Engineer: The nanobody covers a patch of strands and loops on a glyoxalase from Actinomycetes. What does that surface offer?

The target sequence is: MEISHLQKLTIPVADQDKAKAFYVDTLGFEVRNDTPLPMGNNARWIEVAPAGGQASFVLCNWMPDAPHVVNVMLQTKNTDADVESLRQAGLTVDDPMQTPWGKQATFSDPDGNTFVLTDGAS

The starting binder is: QVQLVESGGGLVQAGGSLRLSCAASGFLQGALMMAWYRQAPGKEREWVAAILLSGDEIKYADSVKGRFTISRDNAKNTVYLQMNSLKPEDTAVYYCYVLAGRMYWGQGTQVTVSA

In silico complex, binder last:
């Protein structure tokens, strides 16, 4: 096997513009691609990622029966600071919990996909 | 949809033992982490033992190392905390925790260790 890295993860979303705004404006991800697809319903290839991140997220509106993604783990420098930023952006976020692998918090995107913030060593 | 129910708490004299159990109703296969937390009066809730679902990584807080053992039985959707050589400072409400798409908490079980 010669797999070298995770290239892309598809994220099922209903409204691509609303999802893009969440990932870019709330999470601070950069846009790596946003181009129309020739398949109707105004579908676009929207690809976002943390700055400097190798893997990217594709926000897909053409997977209506796909289950939500769960437990996408995101490394951060400061979980407490990120939770405060998410709360200021209007998200309901439970208090972070200290674990032996770093302080962790969870949040959902507008479509119900779930993420774990951790500031521990990876 | 997942409910966690702790049992096995109670009053014990210093040096004694208790075994806590946490049964998951509707527990999802693929939980990332399971843990026991405790909260003493006037203190913040703190982890005491944690186990990653990825296999064999188990961690204990320094205050309980060598005295507490976390384990699980996947067939029963149950996590355990064996508490030996109990001390009065172990007195707390003990909470079961599961990370499985969300943070799930039990309602807590009281452990009281008398001198």
């Amino acid at each position: 096997m010669e797999i070298s890295h995770l290239q892309k993860l598809t994220i099922p979303v209903a409204d691509q513009d609303k999802a893009k705004a969440f990932y870019v404006d709330t999470l601070g991800f950069e846009v790596r691609n946003d181009t129309p697809l020739p398949m109707g319903n105004n579908a676009r290839w929207i690809e976002v990622a943390p700055a400097g991140g190798q893997a990217s997220f594709v926000l897909c509106n053409w997977m209506p029966d796909a289950p939500h993604v769960v437990n996408v783990m995101l490394q951060t420098k400061n979980t407490d600071a990120d939770v405060e930023s998410l709360r200021q952006a209007g998200l309901t976020v439970d208090d972070p919990m200290q674990t032996p692998w770093g302080k962790q918090a969870t949040f959902s995107d507008p479509d119900g996909n779930t993420f774990v913030l951790t500031d521990g060593a990876s | 949809q997942v409910q966690l129910v702790e049992s096995g708490g109670g009053l014990v004299q210093a040096g004694g033992s208790l075994r806590l159990s946490c049964a998951a109703s509707g527990f999802l296969q693929g939980a990332l982490m399971m843990a026991w937390y405790r909260q003493a009066p006037g203190k913040e809730r703190e982890w005491v033992a944690a186990i990653l679902l990825s296999g064999d990584e188990i961690k204990y807080a320094d205050s309980v190392k060598g005295r507490f053992t976390i384990s699980r039985d996947n067939a029963k959707n149950t996590v355990y905390l064996q508490m030996n050589s109990l001390k009065p400072e172990d007195t707390a409400v003990y909470y079961c925790y599961v990370l499985a798409g969300r943070m799930y908490w039990g309602q807590g079980t009281q452990v009281t260790v008398s001198a």

Analyst: One target loop presents M97, P100 and W101. The binder's framework residues Y37, W47 and W105 lie along it, while M33 and CDR2 gather around the target's W101. Binder L32 and CDR3 meet target N71, and CDR3 also reaches strand residues such as V116. Numbering is sequential along each chain. Every structure and every verdict on binding here is computed, not measured.

Engineer: Each step builds on the running best, and its mutations stay only if it improves on that design. Can I order G30L+L32A+L52F+K59R without worrying about losing binding?

Analyst: No, predicted binding drops sharply. In the starting binder, L32 rests against target N71, L52 against W101, and K59 against P100 and W101. Alanine at 32 may give up useful packing, but the mutant cannot be placed reliably on the target, so the cause stays open.

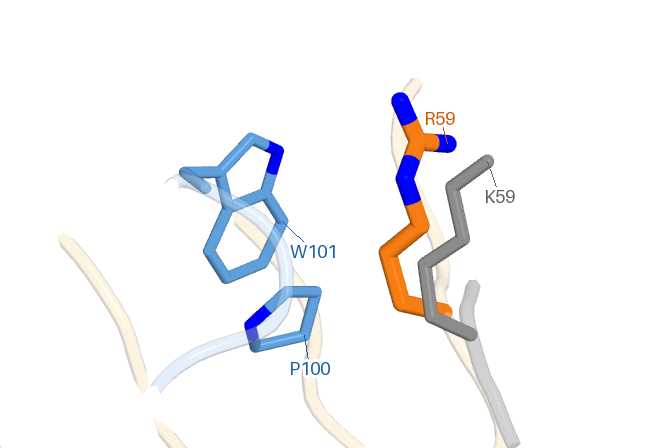
Binder mutation K59R beside target P100 and W101, with the old side chain gray, the new one orange and target residues blue. Only one of the repeated predictions is pictured each time, with dashes for its possible hydrogen bonds; the text counts only contacts that most of the models share.

Engineer: I'm planning to introduce M33Q+L52K. What happens to binding?

Analyst: Predicted binding increases, and this becomes the running best. In CDR1, Q33 keeps methionine's contact with target W101 but leaves T99. In CDR2, K52 still lies against W101 and adds a hydrogen bond to the backbone of target S122. Long side chains with polar tips may suit the edge of that ring, though neither mutation can be credited alone.

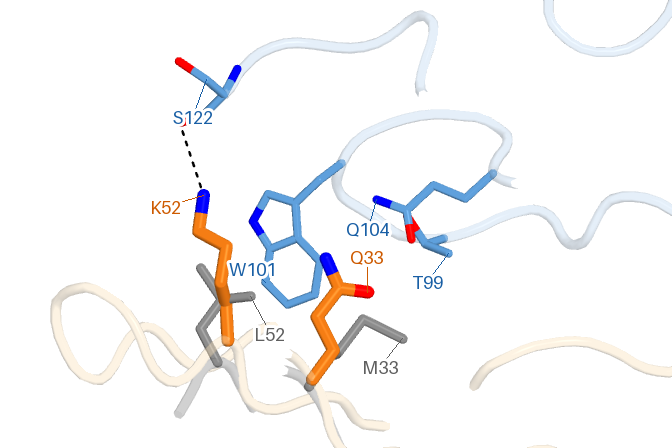
M33Q+L52K with target T99, W101, Q104 and S122.

Engineer: A50W+G101H+R102Y: good idea or bad idea for binding?

Analyst: Bad idea; predicted binding falls steeply. Binder A50 sits against target P100 and W101, and binder G101 hydrogen-bonds to target N71 through its backbone. Both spots may lack room for a ring, but there is no trustworthy model of the mutant complex to confirm that.

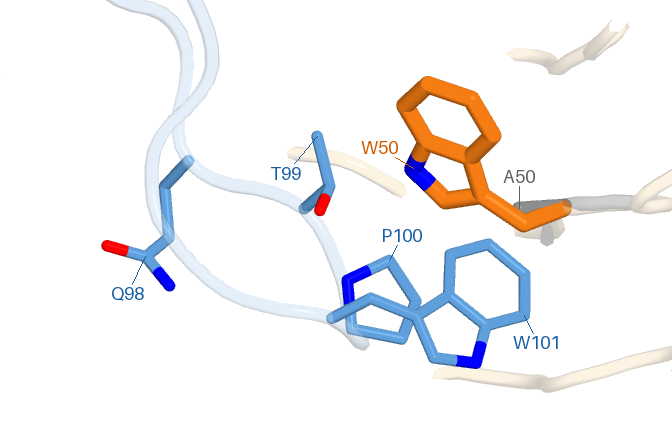
A50W with target Q98, T99, P100 and W101.

Engineer: What's the effect of K52W+L99Q+R102A on binding?

Analyst: Negative, and strongly so in the prediction. The step removes the lysine that bonds to target S122 and puts a polar amide where the binder's L99 meets the hydrophobic target V116. Either could hurt, though the new contacts are too uncertain to read.

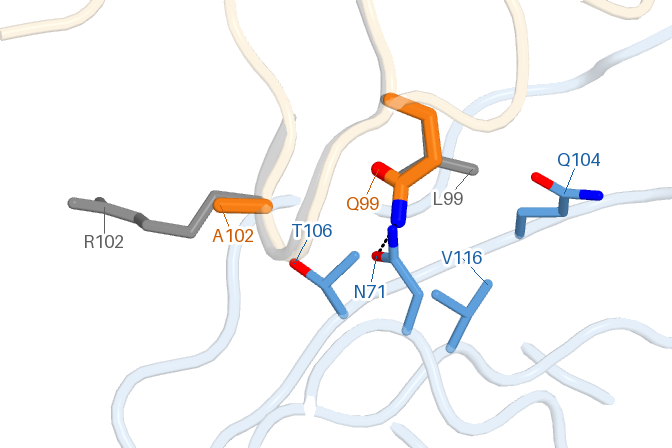
L99Q+R102A with target N71, Q104, T106 and V116.

Engineer: Can I order Q33Y+L99V+A100I and expect to keep binding?

Analyst: No, binding is predicted to drop. Y33 stays on target W101 and gains a hydrogen bond to Q104, but the shorter V99 only grazes V116, and I100 merely brushes V70 and N71. Lost reach at binder position 99 may outweigh the new bond.

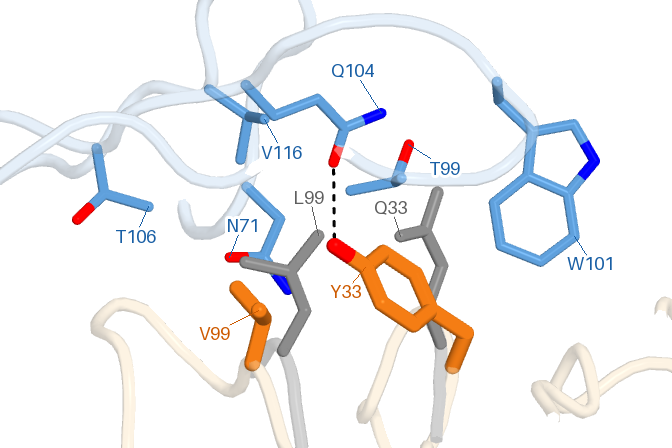
Q33Y+L99V with target residues including W101, Q104 and V116.

Engineer: Suppose I introduce D56G+A100N+R102K. What happens to binding?

Analyst: Computed binding increases, so these mutations join the running best. In CDR3, A100 hardly reaches target N71, whereas N100 hydrogen-bonds to it, as amides readily do with each other. That is a plausible source of the gain, although it isn't isolated. Binder position 56 has no lasting target contact either way, and K102 skims target T106 as arginine does.

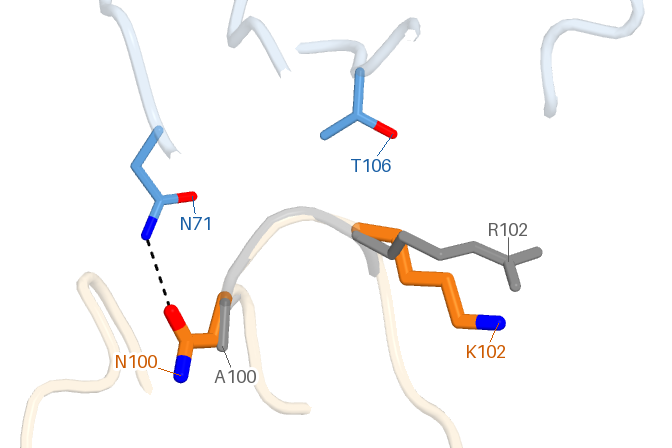
A100N+R102K with target N71 and T106.

Engineer: K52L+K102Y: good idea or bad?

Analyst: Bad idea; modelled binding drops a long way. L52 still contacts target W101, and Y102 even settles against T114, so the contacts don't explain it. Both mutations remove a positive charge, which may matter against a target that is acidic overall.

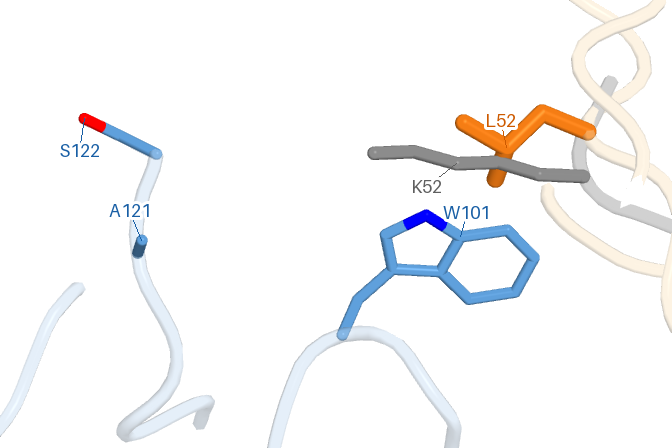
K52L with target W101, A121 and S122.

Engineer: What does L32T+I51T+G101S+M103K do to binding?

Analyst: Negative, with a large predicted loss. In the running best, L32 covers target N71 and M73, and M103 lies against target M97. Making those hydrophobic residues polar or charged could undo their packing, and serine may strain the backbone at binder 101. These remain guesses, since no dependable bound arrangement emerges.

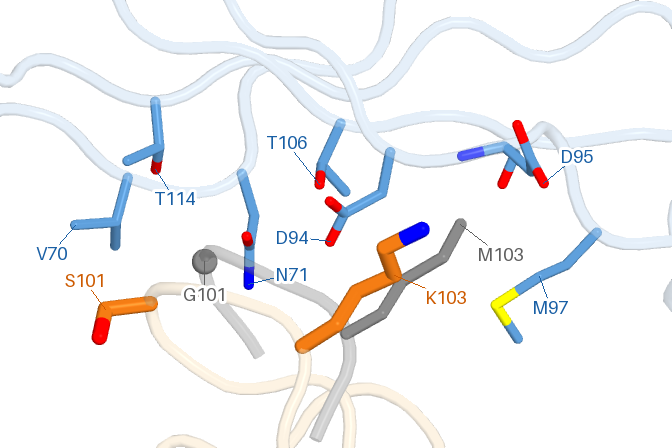
G101S+M103K with target residues including N71, D94, M97 and T114.

Engineer: Is Q33D+K52Y+G55T+N100L safe to order, as far as binding goes?

Analyst: No, expect much weaker binding. D33 and Y52 both touch target W101, but binder E57 stops packing against it. L100 cannot make asparagine's hydrogen bond to target N71, and a new backbone bond from binder G30 to N71 apparently doesn't compensate. T55 stays clear of the target.

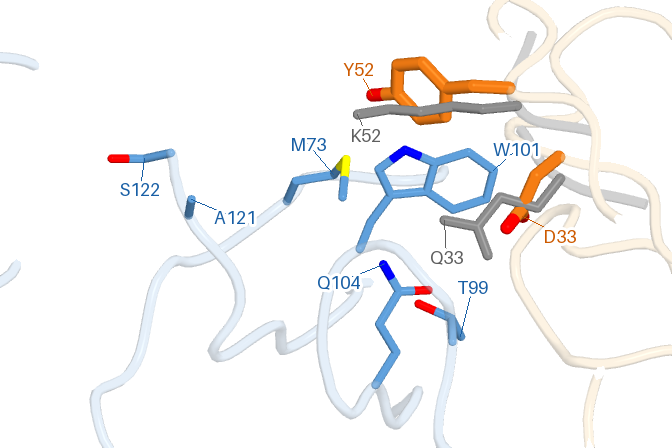
Q33D+K52Y with target residues including M73, W101, Q104 and S122.

Engineer: What happens to binding if I introduce I51L+K52Y+M103Y?

Analyst: Predicted binding decreases greatly. Yet Y52 reaches target M73 as well as W101, and Y103 keeps M97 while adding D94 and a hydrogen bond to the Q104 backbone. Binder 51 remains marginal to the interface. These contacts don't account for the loss, though the positive charge at 52 is again missing.

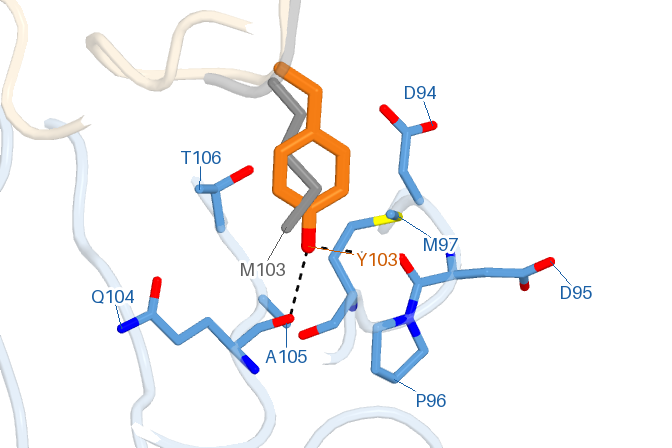
M103Y with target residues including D94, M97 and Q104.

Engineer: Is L32Q+K59R a good idea or a bad one?

Analyst: A bad one; computed affinity drops. Q32 keeps target N71 but loses M73, while R59 covers P100 and W101 as lysine does. The visible difference is the lost hydrophobic pairing of leucine with methionine, making that the likelier cause.

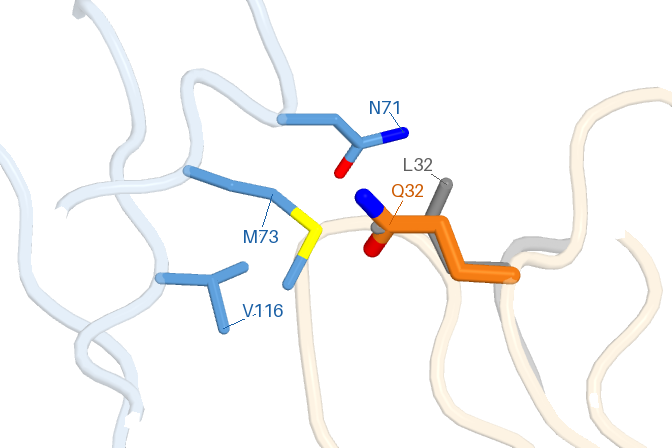
L32Q with target N71, M73 and V116.

Engineer: A verdict on the effect of I51A+K52L+E57K+L99V on binding?

Analyst: Negative, by a wide predicted margin. Binder E57 both presses against target W101 and hydrogen-bonds to it, presumably through the ring NH. Lysine cannot accept that bond and only skims W101 and S122. V99 again loosens the contact with target V116, while A51 and L52 leave their contacts much as they are.

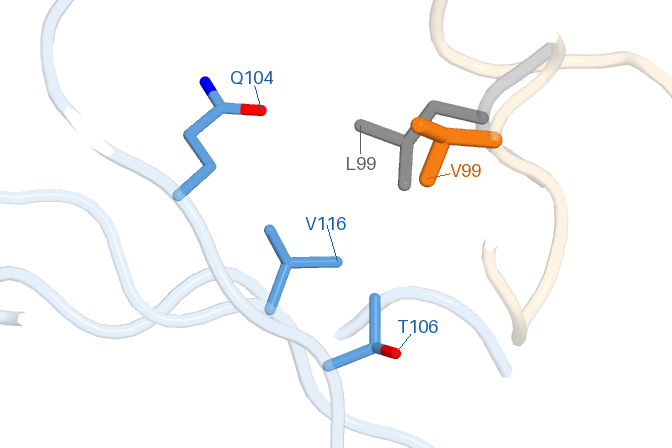
L99V with target Q104, T106 and V116.

Engineer: Can I order M34L+K52R+L53V+S54G without worrying about losing binding?

Analyst: Yes, binding is predicted to improve, and this becomes the running best. R52 lies against target W101 as lysine does and keeps the charge. Binder positions 34, 53 and 54 make no persistent target contact before or after. Arginine's flat, charged end may suit the ring, or the other mutations may reshape the loops; the contacts can't tell these apart.

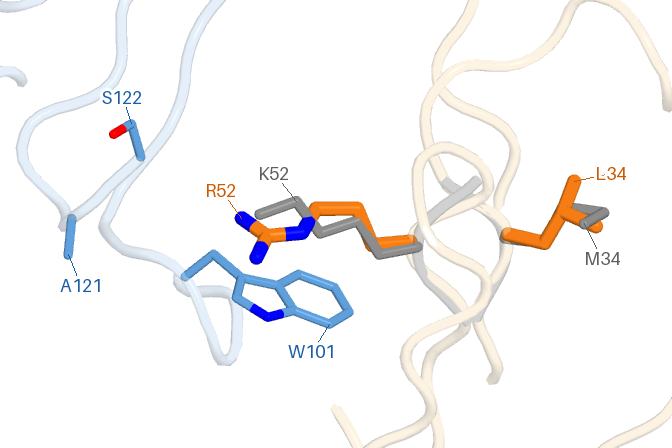
M34L+K52R with target W101, A121 and S122.

Engineer: I'm planning on Q33I+K102R. What happens to binding?

Analyst: It decreases in the prediction. I33 touches target T99 and W101, like the original methionine, and R102 remains at the fringe of T106. No lost contact explains the result, though position 33 may prefer a neutral amide to a hydrophobic side chain.

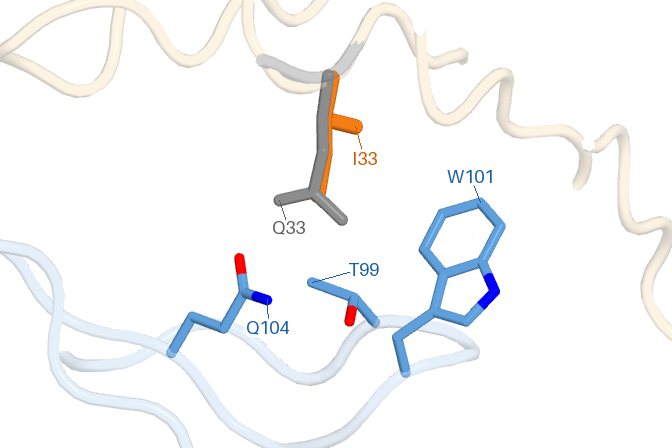
Q33I with target T99, W101 and Q104.

Engineer: L32K+G101D: good or bad for binding?

Analyst: Bad; predicted affinity falls heavily. K32 loses target M73, and binder D101 trades glycine's backbone bond to N71 for contact with V70. Binder N100 now bonds to N71 through its backbone instead of its side chain, and M103 picks up target Q104 and A105. That suggests CDR3 shifts into a less favorable fit.

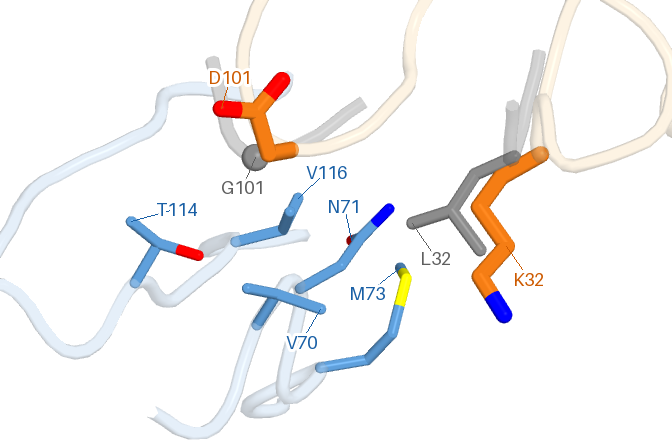
L32K+G101D with target V70, N71, M73, T114 and V116.

Engineer: What's the effect of I51V+R52L on binding?

Analyst: Negative, as computed. V51 stays at the margin of target W101 and L52 still rests on it, so the contacts offer no explanation. The result fits a preference for positive charge at 52, although every step that replaces binder I51 also loses ground.

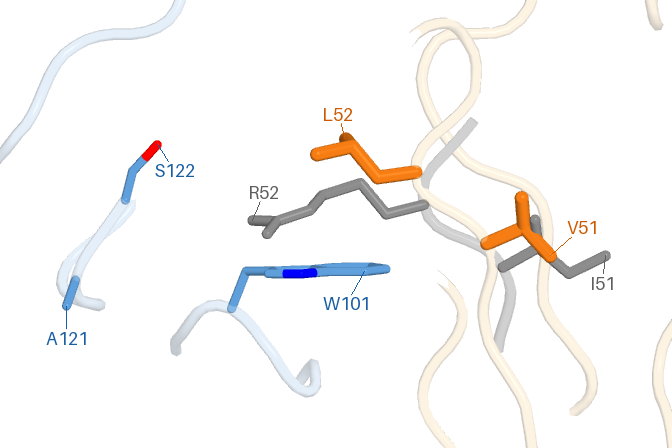
I51V+R52L with target W101, A121 and S122.

Engineer: Which design comes out best overall?

Analyst: The one carrying M33Q+M34L+L52R+L53V+S54G+D56G+A100N+R102K. It is predicted to bind far better than the start, with moderate confidence in the modelled interface.

Its sequence is: QVQLVESGGGLVQAGGSLRLSCAASGFLQGALQLAWYRQAPGKEREWVAAIRVGGGEIKYADSVKGRFTISRDNAKNTVYLQMNSLKPEDTAVYYCYVLNGKMYWGQGTQVTVSA

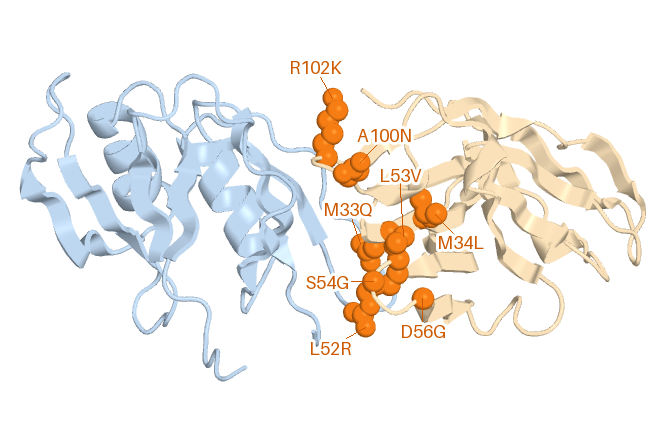
The whole final complex, with the target pale blue, the binder pale orange and side chains that differ from the start as orange spheres.

Engineer: So what does this target want from a binder?

Analyst: The mutations come in groups, so each preference is an inference. Around target P100 and W101, the predictions favor a small A50, a neutral amide at 33, a long positive side chain at 52, a hydrogen-bond acceptor in E57, and the original K59. At target N71, they favor the binder's N100 for its amide and G101 for its backbone bond.

They also favor hydrophobic partners: binder L32 for target M73, L99 for V116, and M103 for M97. Framework Y37, W47 and W105 line the target loop from M97 to P100, though no step tests them.

The predictions argue against bulk at binder 50 or 101, shorter or polar residues at 32 and 99, leucine or aromatics at 52, and reversing the charge at 57. Added contact alone is a poor guide: tyrosines at 33, 102 and 103 each gain some, all in designs predicted to bind less well.